# Replacements in a minibinder against a hemerythrin-like protein

The target is a hemerythrin-like metal-binding protein from Cellulosilyticum.

Target sequence: MKWKSSYAIGVEAIDKQHERLFDISERIEELFLLPGHMDKFDEIVEIIEELKAYVIYHFNEEQQLMEKIQYPKYFSHLVEHQDFIEKINDFDLHELDHAQQQQLRELVDFIMTWLVEHVLEKDKAFATYCREKNM

Starting binder sequence: QIEIDLDRARDDRGYGSLMLLSVTLSEDRAFFALRRGETRTLALEEGDGSRSMTLPADDPDASAIFTAIDEESMRALIGRFARRLQ

A model of the two together, with the target as the first chain:
């Protein structure tokens, strides 16, 4: 999925992290476009694990900022982040066989769709709060 | 009616030892309890605002919130905390 400038919320550190998430997803997409006879399953799984790890890092950074400024929706953000991490961790990549690449695509699509919706609704609301507090 | 989800307590490995409980009270009201080591933070989110307090582990109400096992007990504890947050 491609990054769009309209996804920017105006908090530079967070915007850079959002862009990095899209960059990782583009690397996965490039592998999905390779000829189907090429065995790329293990490589895709490794990059999906990188994506999952970066999501956790990004959530930690957002949560620290929200806690620091006493964002009124801080706790509901914690719950949303934790629920999402639980869902993506319930998917056991290491039990898939190499013929199940479509399931890898479905997971990546789920992750990136969720992130876009979260950014457009919840993170933008956070950025609005920051601007009202001159932060 | 108030929806209570007692299964939302989670350890957060990225933040050390955390446990987060969340309880949906109504469409725009939710109660949260966060355990972080020896402190407990209890919060009520309502509309666009929130109120919270941080209590020591030996506060009897803060201690009880993490051991409540049914909806009636949880509702009573949340009611007490809502009054303390006034």
């Amino acid at each position: 999925m491609k990054w769009k400038s309209s996804y920017a919320i105006g908090v530079e550190a967070i915007d850079k992290q959002h862009e990095r998430l899209f960059d990782i997803s583009e690397r996965i997409e490039e592998l999905f476009l390779l000829p189907g006879h090429m065995d790329k399953f293990d490589e895709i799984v490794e990059i999906i694990e990188e994506l999952k790890a970066y999501v956790i890092y990004h959530f930690n950074e957002e949560q620290q900022l929200m806690e620091k400024i006493q964002y009124p929706k801080y706790f509901s953000h914690l719950v949303e982040h934790q629920d999402f991490i639980e869902k993506i961790n319930d998917f056991d990549l290491h039990e898939l066989d190499h013929a199940q690449q479509q399931q890898l695509r479905e997971l990546v699509d789920f992750i990136m769709t969720w992130l876009v919706e979260h950014v457009l609704e919840k993170d933008k609301a956070f950025a609005t709060y920051c601007r009202e507090k001159n932060m | 009616q108030i929806e209570i989800d007692l299964d939302r307590a989670r350890d957060d490995r990225g933040y050390g030892s955390l446990m987060l409980l969340s309880v949906t009270l109504s469409e725009d009201r939710a109660f949260f309890a966060l355990r972080r080591g020896e402190t407990r933070t209890l919060a009520l989110e309502e509309g666009d605002g929130s109120r919270s307090m941080t209590l020591p582990a030996d506060d009897p109400d803060a201690s009880a919130i993490f051991t409540a096992i049914d909806e009636e007990s949880m509702r009573a504890l949340i009611g007490r905390f809502a009054r303390r947050l006034q």

Every structure and binding effect here is a computed estimate, not a measured result.

Trial 1. What is the effect on binding of the binder replacements E45L and G47A? Prediction: strongly negative. In the parent sequence (the best design so far), E45 on strand 4 lies against target K73 and hydrogen-bonds to target S76 and the backbone of F75 and S76. Binder G47, in a loop, bonds through its backbone to target K73. Leucine cannot accept E45's hydrogen bonds, and alanine may restrict the loop. Either could explain why the variant finds no reliable binding position.

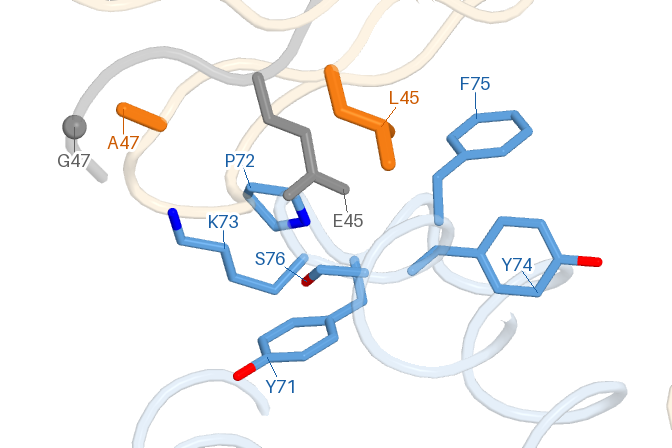
E45L and G47A laid onto the parent pose near target K73, F75 and S76, with old side chains gray, new ones orange and target residues blue. The close-ups each come from a single predicted structure, whose polar contacts are dashed; the text counts only contacts that most of the models share.

Trial 2. How would you describe the binding consequence of D11E, G14S, A43V and G47N? Prediction: a decline. Binder D11 and G14, on strand 1, have little contact to lose, whereas A43 on strand 4 rests against target F75. Valine may crowd that ring, and asparagine may disturb the loop at 47. The modelled complex is too uncertain to tell.

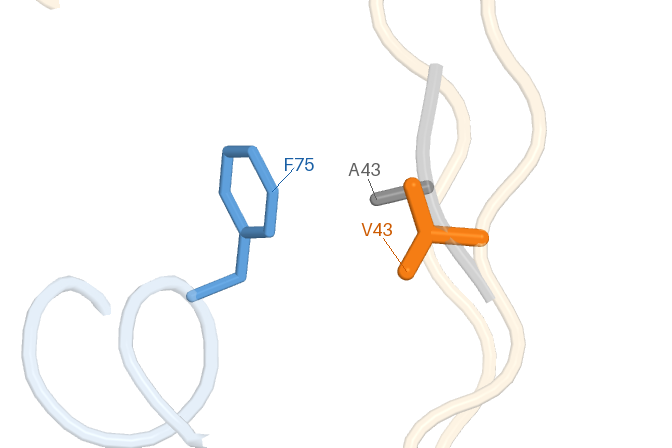
A43V beside target F75.

Trial 3. Do R8F and S50D make this a better or a worse binder? Prediction: a much worse binder, with no dependable placement. Binder R8, in a loop, forms a salt bridge with target D83 that phenylalanine cannot make. Binder S50, on strand 5, touches target P72 and hydrogen-bonds to its backbone. Aspartate there would probably put an unwelcome charge beside a backbone carbonyl.

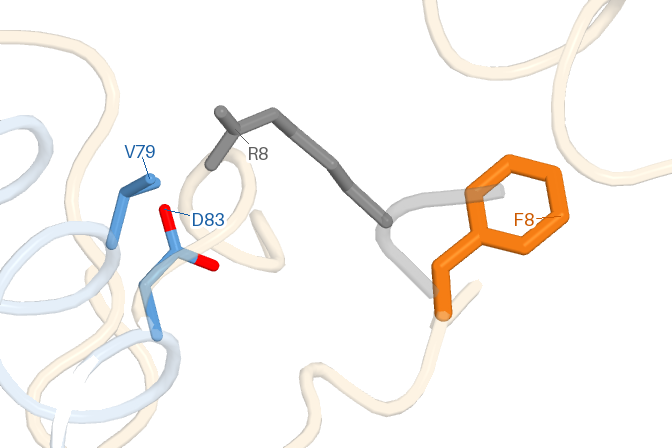
R8F laid onto the parent pose near target V79 and D83.

Trial 4. Is there any binding penalty from R8L, Y15F, E45K and S50M? Prediction: yes, a large one. Binder Y15, on strand 1, loses the hydroxyl suited to its hydrogen bond with target Q63, positions 8 and 50 lose their polar groups, and the charge at 45 is reversed next to target K73. With no credible arrangement to inspect, the blame cannot be divided.

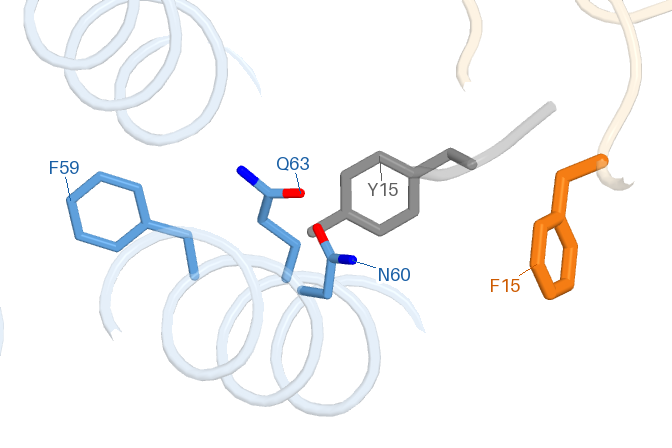
Y15F laid onto the parent pose near target F59, N60 and Q63.

Trial 5. How would you characterise the binding outcome of R8D, D11N, Y15R and R36Q? Prediction: essentially unchanged binding. The binder gives up the salt bridges from R8 to target D83 and from R36, on strand 3, to target E67, along with Y15's contact with target Q63. Its new N11 only grazes target E86. These contacts appear dispensable, so losing the R8 salt bridge probably does not by itself explain trial 3. The parent sequence stays.

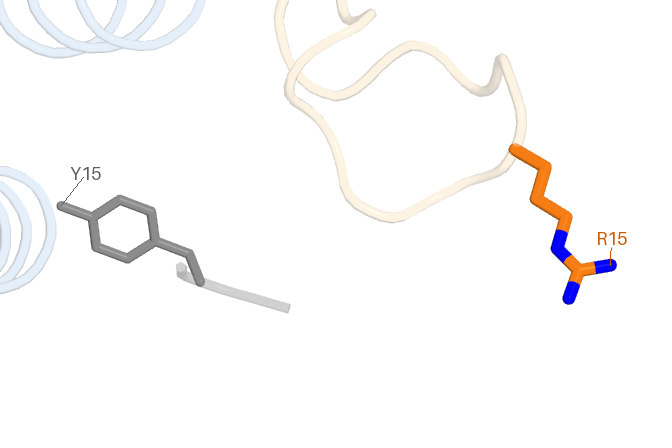
Y15R, with the old binder laid onto the new pose and no target residue near enough to draw.

Trial 6. What do E27D and L34Q do to binding? Prediction: the effect is positive. Binder loop position 27 makes no lasting target contact in either form. On strand 3, Q34 lies against target F75 as leucine did, and binder L20 on strand 2 now reaches that ring too. Glutamine may suit the edge of this greasy patch, offering methylenes to the ring and an amide to water, though its share of the gain is unknown. Both replacements enter the parent sequence.

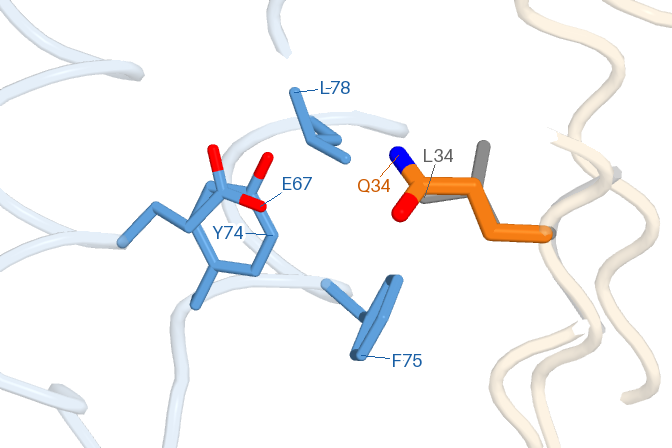
L34Q among target E67, Y74, F75 and L78.

Trial 7. What is the binding consequence of F32I, Q34G, E45R and G47K? Prediction: a steep decline, leaving the binder's placement uncertain. Binder F32, on strand 3, covers target F75, S76 and V79. Isoleucine offers less surface there, and glycine at 34 has no side chain to lay against F75. The replacements at 45 and 47 also bring positive charges toward target K73, which probably repels them.

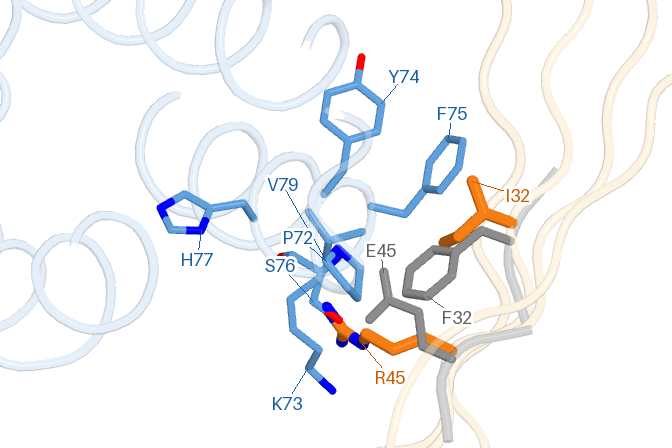
E45R and F32I laid onto the parent pose near target K73, F75, S76 and V79.

Trial 8. Is the binder better or worse with D12N, M19N, R40L and L55F? Prediction: a better binder. Of these positions, only N12 on strand 1 gains a steady contact, against target Q82. Removing its negative charge may help near the target's acidic D83 and E86. Meanwhile binder L20 leaves target F75 and binder S50 loses its hydrogen bond to target P72, so the contacts explain the gain only in part. All four replacements are carried forward.

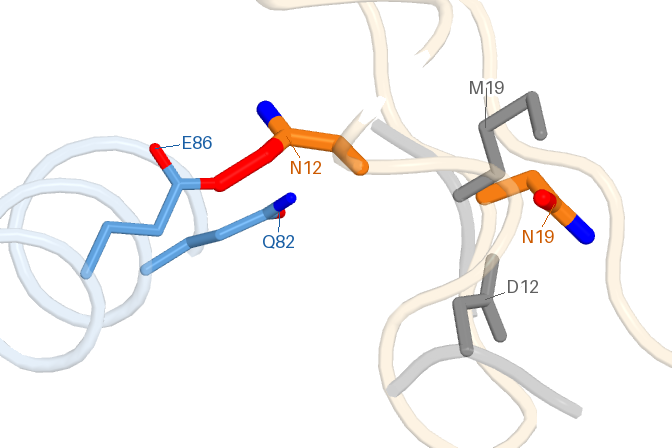
D12N and M19N, with the old binder laid onto the new pose, shown with target Q82 and E86.

Trial 9. Do E45Q and D48N carry a binding penalty? Prediction: yes, a severe one. Binder Q45 still lies against target K73 but loses the hydrogen bonds to target F75 and S76. In the adjoining loop, N48 gains a hydrogen bond to target K73 while G47 loses its own. Glutamine is nearly the shape of glutamate, which suggests that the carboxylate matters: its charged oxygens suit the exposed backbone NH groups at the start of a helix. D48N may also contribute.

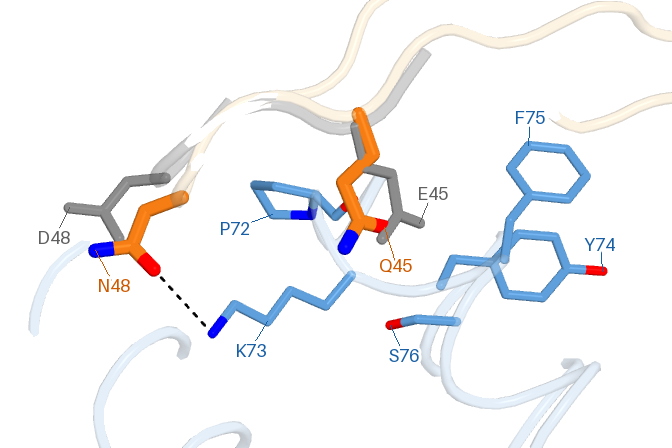
E45Q and D48N beside target P72, K73, Y74, F75 and S76.

Trial 10. How does binding fare with N12S, Q34F, A43V and E45R? Prediction: greatly impaired binding, with no trustworthy complex. Binder positions 34 and 43, both against target F75, become bulkier, and position 12 shortens beside target Q82. Arginine at 45 donates hydrogen bonds where the target backbone offers donors of its own. That mismatch could be enough, so the trial says little about the other replacements.

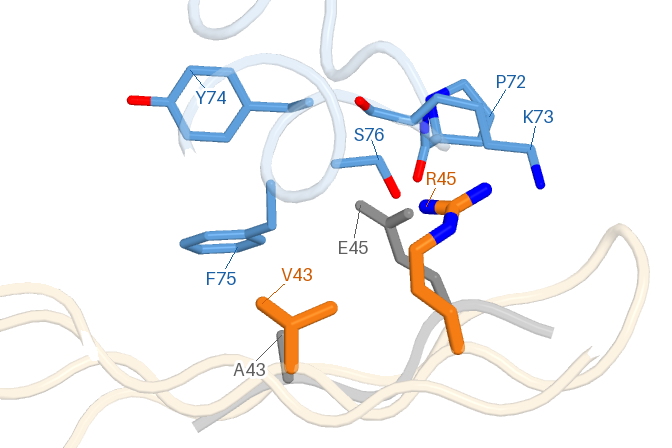
E45R and A43V laid onto the parent pose near target K73, F75 and S76.

Trial 11. What is the effect of R10E and S17A on binding? Prediction: about neutral. Neither binder position 10 on strand 1 nor loop position 17 holds a steady target contact before or after, which may be why even a charge reversal is tolerated. Binder Y15 regains a hydrogen bond to target Q63 without evident benefit. The parent sequence stays.

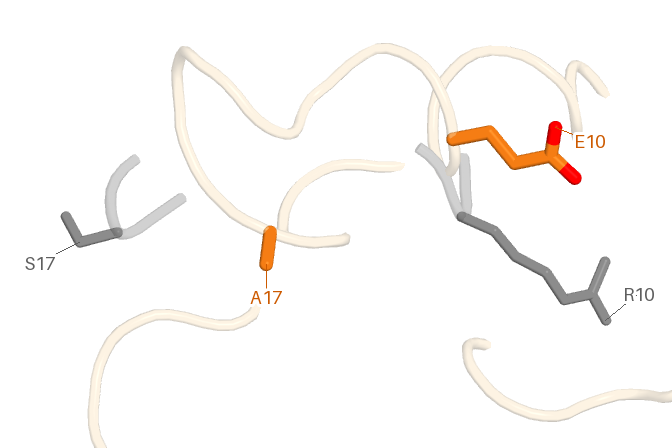
R10E and S17A, with the old binder laid onto the new pose and no target residue near enough to draw.

Trial 12. What follows for binding from S22L and E45V? Prediction: a large decline. Binder S22, on strand 2, only brushes target V79, so leucine might either fill space or crowd it. Valine at 45 cannot accept the hydrogen bonds from target F75 and S76. That loss is the likelier reason the variant has no well-defined binding position.

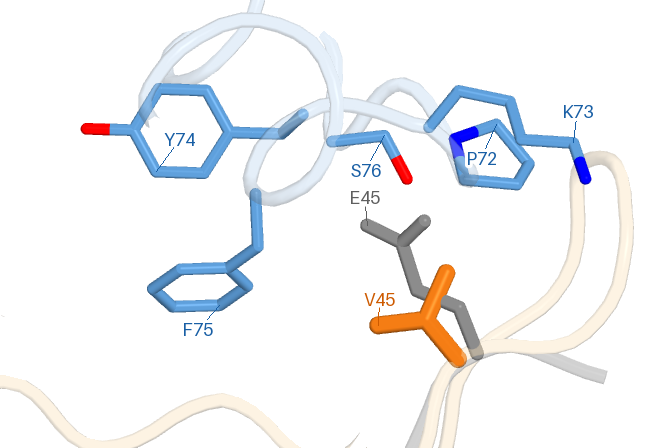
E45V laid onto the parent pose near target K73, F75 and S76.

Trial 13. Would L20E, F32E, R36M and E45G give a better or a worse binder? Prediction: a far worse binder, which cannot be placed reliably. Binder L20, against target L78, V79 and Q82, and binder F32, against target F75, S76 and V79, cover a largely nonpolar surface where burying carboxylates should be costly. The salt bridge to target E67 and the whole side chain at binder position 45 also go, so several causes are plausible.

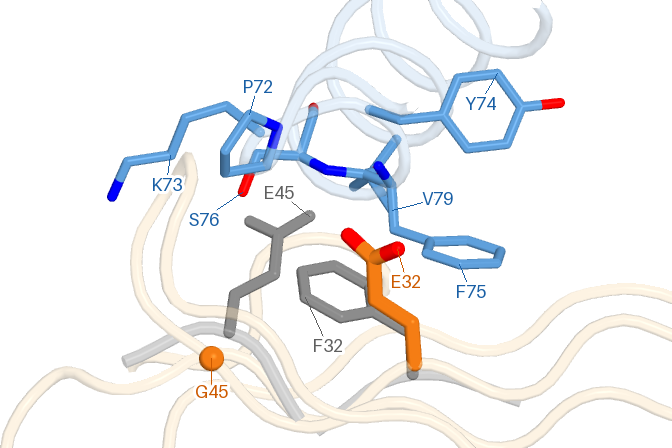
E45G and F32E laid onto the parent pose near target K73, F75, S76 and V79.

Trial 14. Is any binding penalty attached to L20I, R36G, E45D and S50A? Prediction: yes, a heavy one. Aspartate keeps the charge at binder position 45 but may be too short to reach the backbone of target F75 and S76. The other replacements alter the binder's fit against target V79 and P72 and remove its salt bridge to target E67. No convincing complex emerges, so the importance of length remains an inference.

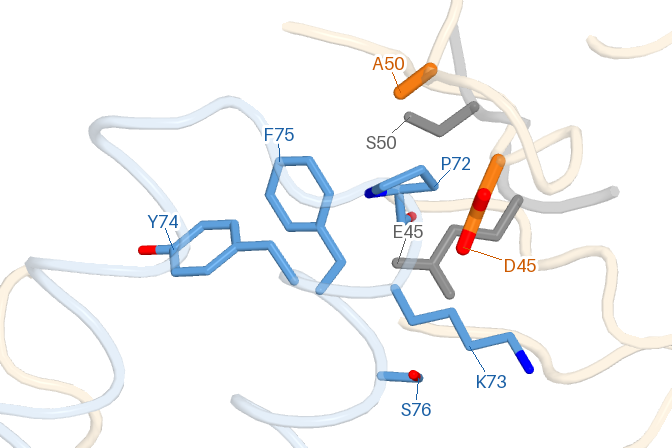
E45D and S50A near target P72, K73, F75 and S76.

Trial 15. What is the binding outcome of Y15F, L20Y, E45R and D48N? Prediction: badly impaired binding, with the arrangement unresolved. In this parent sequence Y15 rests on target Q82 and I85, which phenylalanine could plausibly also do. Tyrosine at 20 may crowd target L78 and V79. Probably more damaging, the binder trades two acidic residues near target K73 for an arginine and an amide.

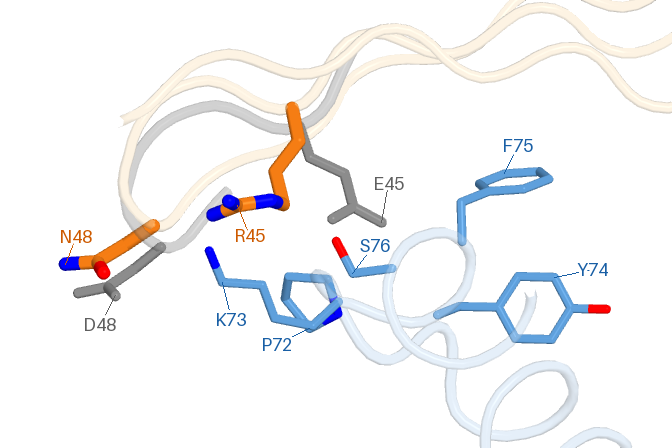
E45R and D48N laid onto the parent pose near target P72, K73, F75 and S76.

Trial 16. What effect do N12S, Q34Y, R36S and G49L have on binding? Prediction: negative. Binder Y34 touches target L78 as well as F75, and binder D48 gains a salt bridge to target K73. However, S12 loses target Q82, S36 loses target E67, L49 on strand 5 loses a faint touch on target P72, and G47 no longer bonds to target K73. The added contacts apparently do not make up for these losses.

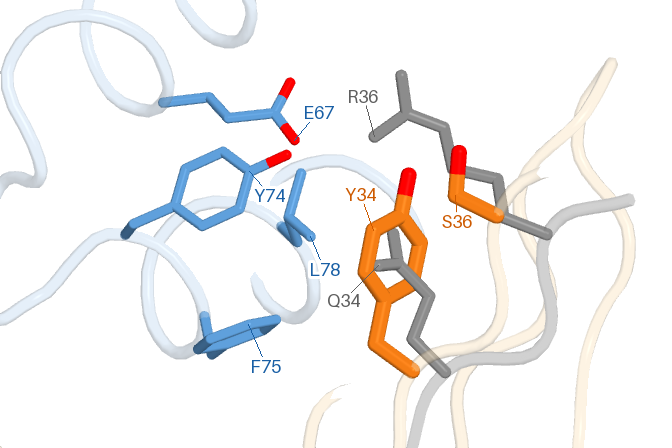
Q34Y and R36S among target E67, Y74, F75 and L78.

Trial 17. How would you describe the binding consequence of G14L, S17A, R51Q and I69R? Prediction: an improvement. Only A17 touches the target, lightly, at Q82, and S17A brought no gain when paired with R10E. The main changes are indirect: binder R13 forms a salt bridge with target D83, and binder Y15 settles against target V79 and hydrogen-bonds to D83, while binder L20 leaves target L78. Replacing a flexible glycine may steady strand 1, but no variant isolates this. All four replacements join the parent sequence.

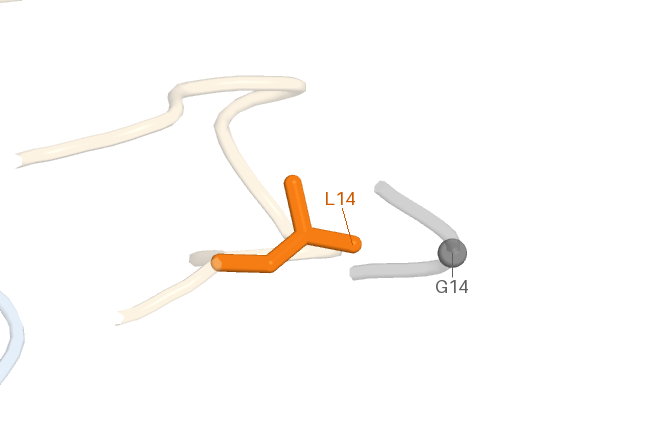
G14L, with the old binder laid onto the new pose and no target residue near enough to draw.

Trial 18. Do R13K and A64P yield a better or a worse binder? Prediction: a better binder. On strand 1, K13 keeps the salt bridges that arginine makes with target D83 and E86, so either positive side chain seems to suit this acidic pair. Binder position 64, in helix 1, has no steady target contact before or after. Binder E45 adds a hydrogen bond to the backbone of target Y74, which may help, though neither replacement can take the credit alone. Both are kept.

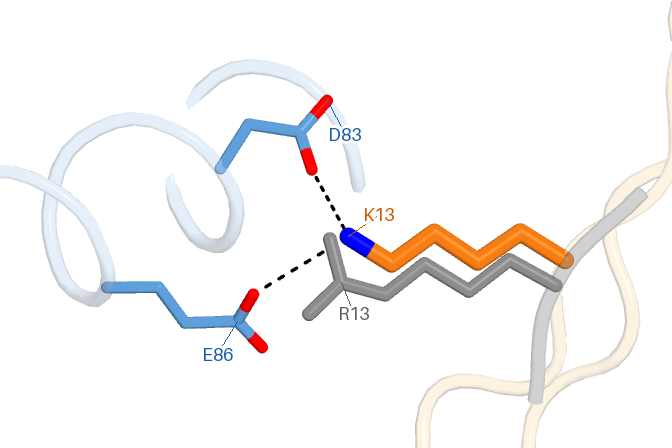
R13K beside target D83 and E86.

The design from trial 18 is the best overall. It has a confidently modelled interface and is predicted to bind far better than the start. It carries D12N, R13K, G14L, S17A, M19N, E27D, L34Q, R40L, R51Q, L55F, A64P and I69R.

Final binder sequence: QIEIDLDRARDNKLYGALNLLSVTLSDDRAFFAQRRGETLTLALEEGDGSQSMTFPADDPDASPIFTARDEESMRALIGRFARRLQ

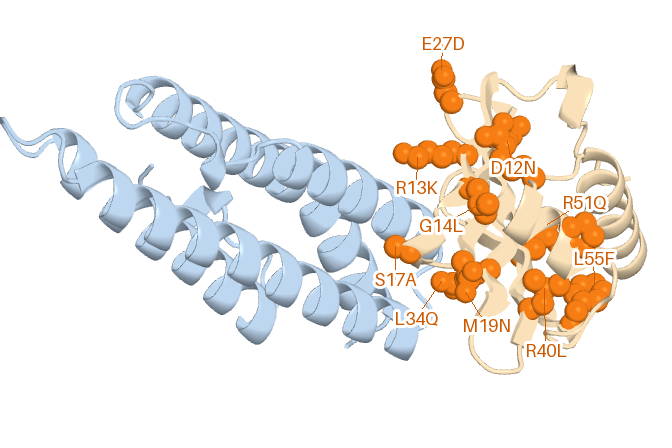
The whole final complex, with the target pale blue, the binder pale orange and side chains that differ from the start as orange spheres.

Against this target, the predictions favor above all a glutamate at binder position 45, accepting hydrogen bonds from the backbone of target Y74, F75 and S76 and from the S76 side chain. Every variant that replaces it fares far worse, even with glutamine or aspartate, although each carries other replacements too. Nearby, the favored designs keep binder G47 bonded to target K73 and a small serine at 50 against target P72.

The predictions also favor surrounding target F75 with binder L20, F32, Q34, T41 and A43: nonpolar side chains at 20 and 32, a small one at 43, and room for a polar end at 34 and 41. Further along the target helix, they favor binder L18 against L78 and Q82, binder Y15 against V79 and bonded to D83, and a positive side chain at binder position 13 facing D83 and E86. The salt bridge from binder R36 to target E67 persists but appears less important.

The changes to avoid, on these predictions, are any replacement of E45 and, more tentatively, charge at binder positions 20, 32 or 50, extra bulk at 43, and the loss of glycine at 47.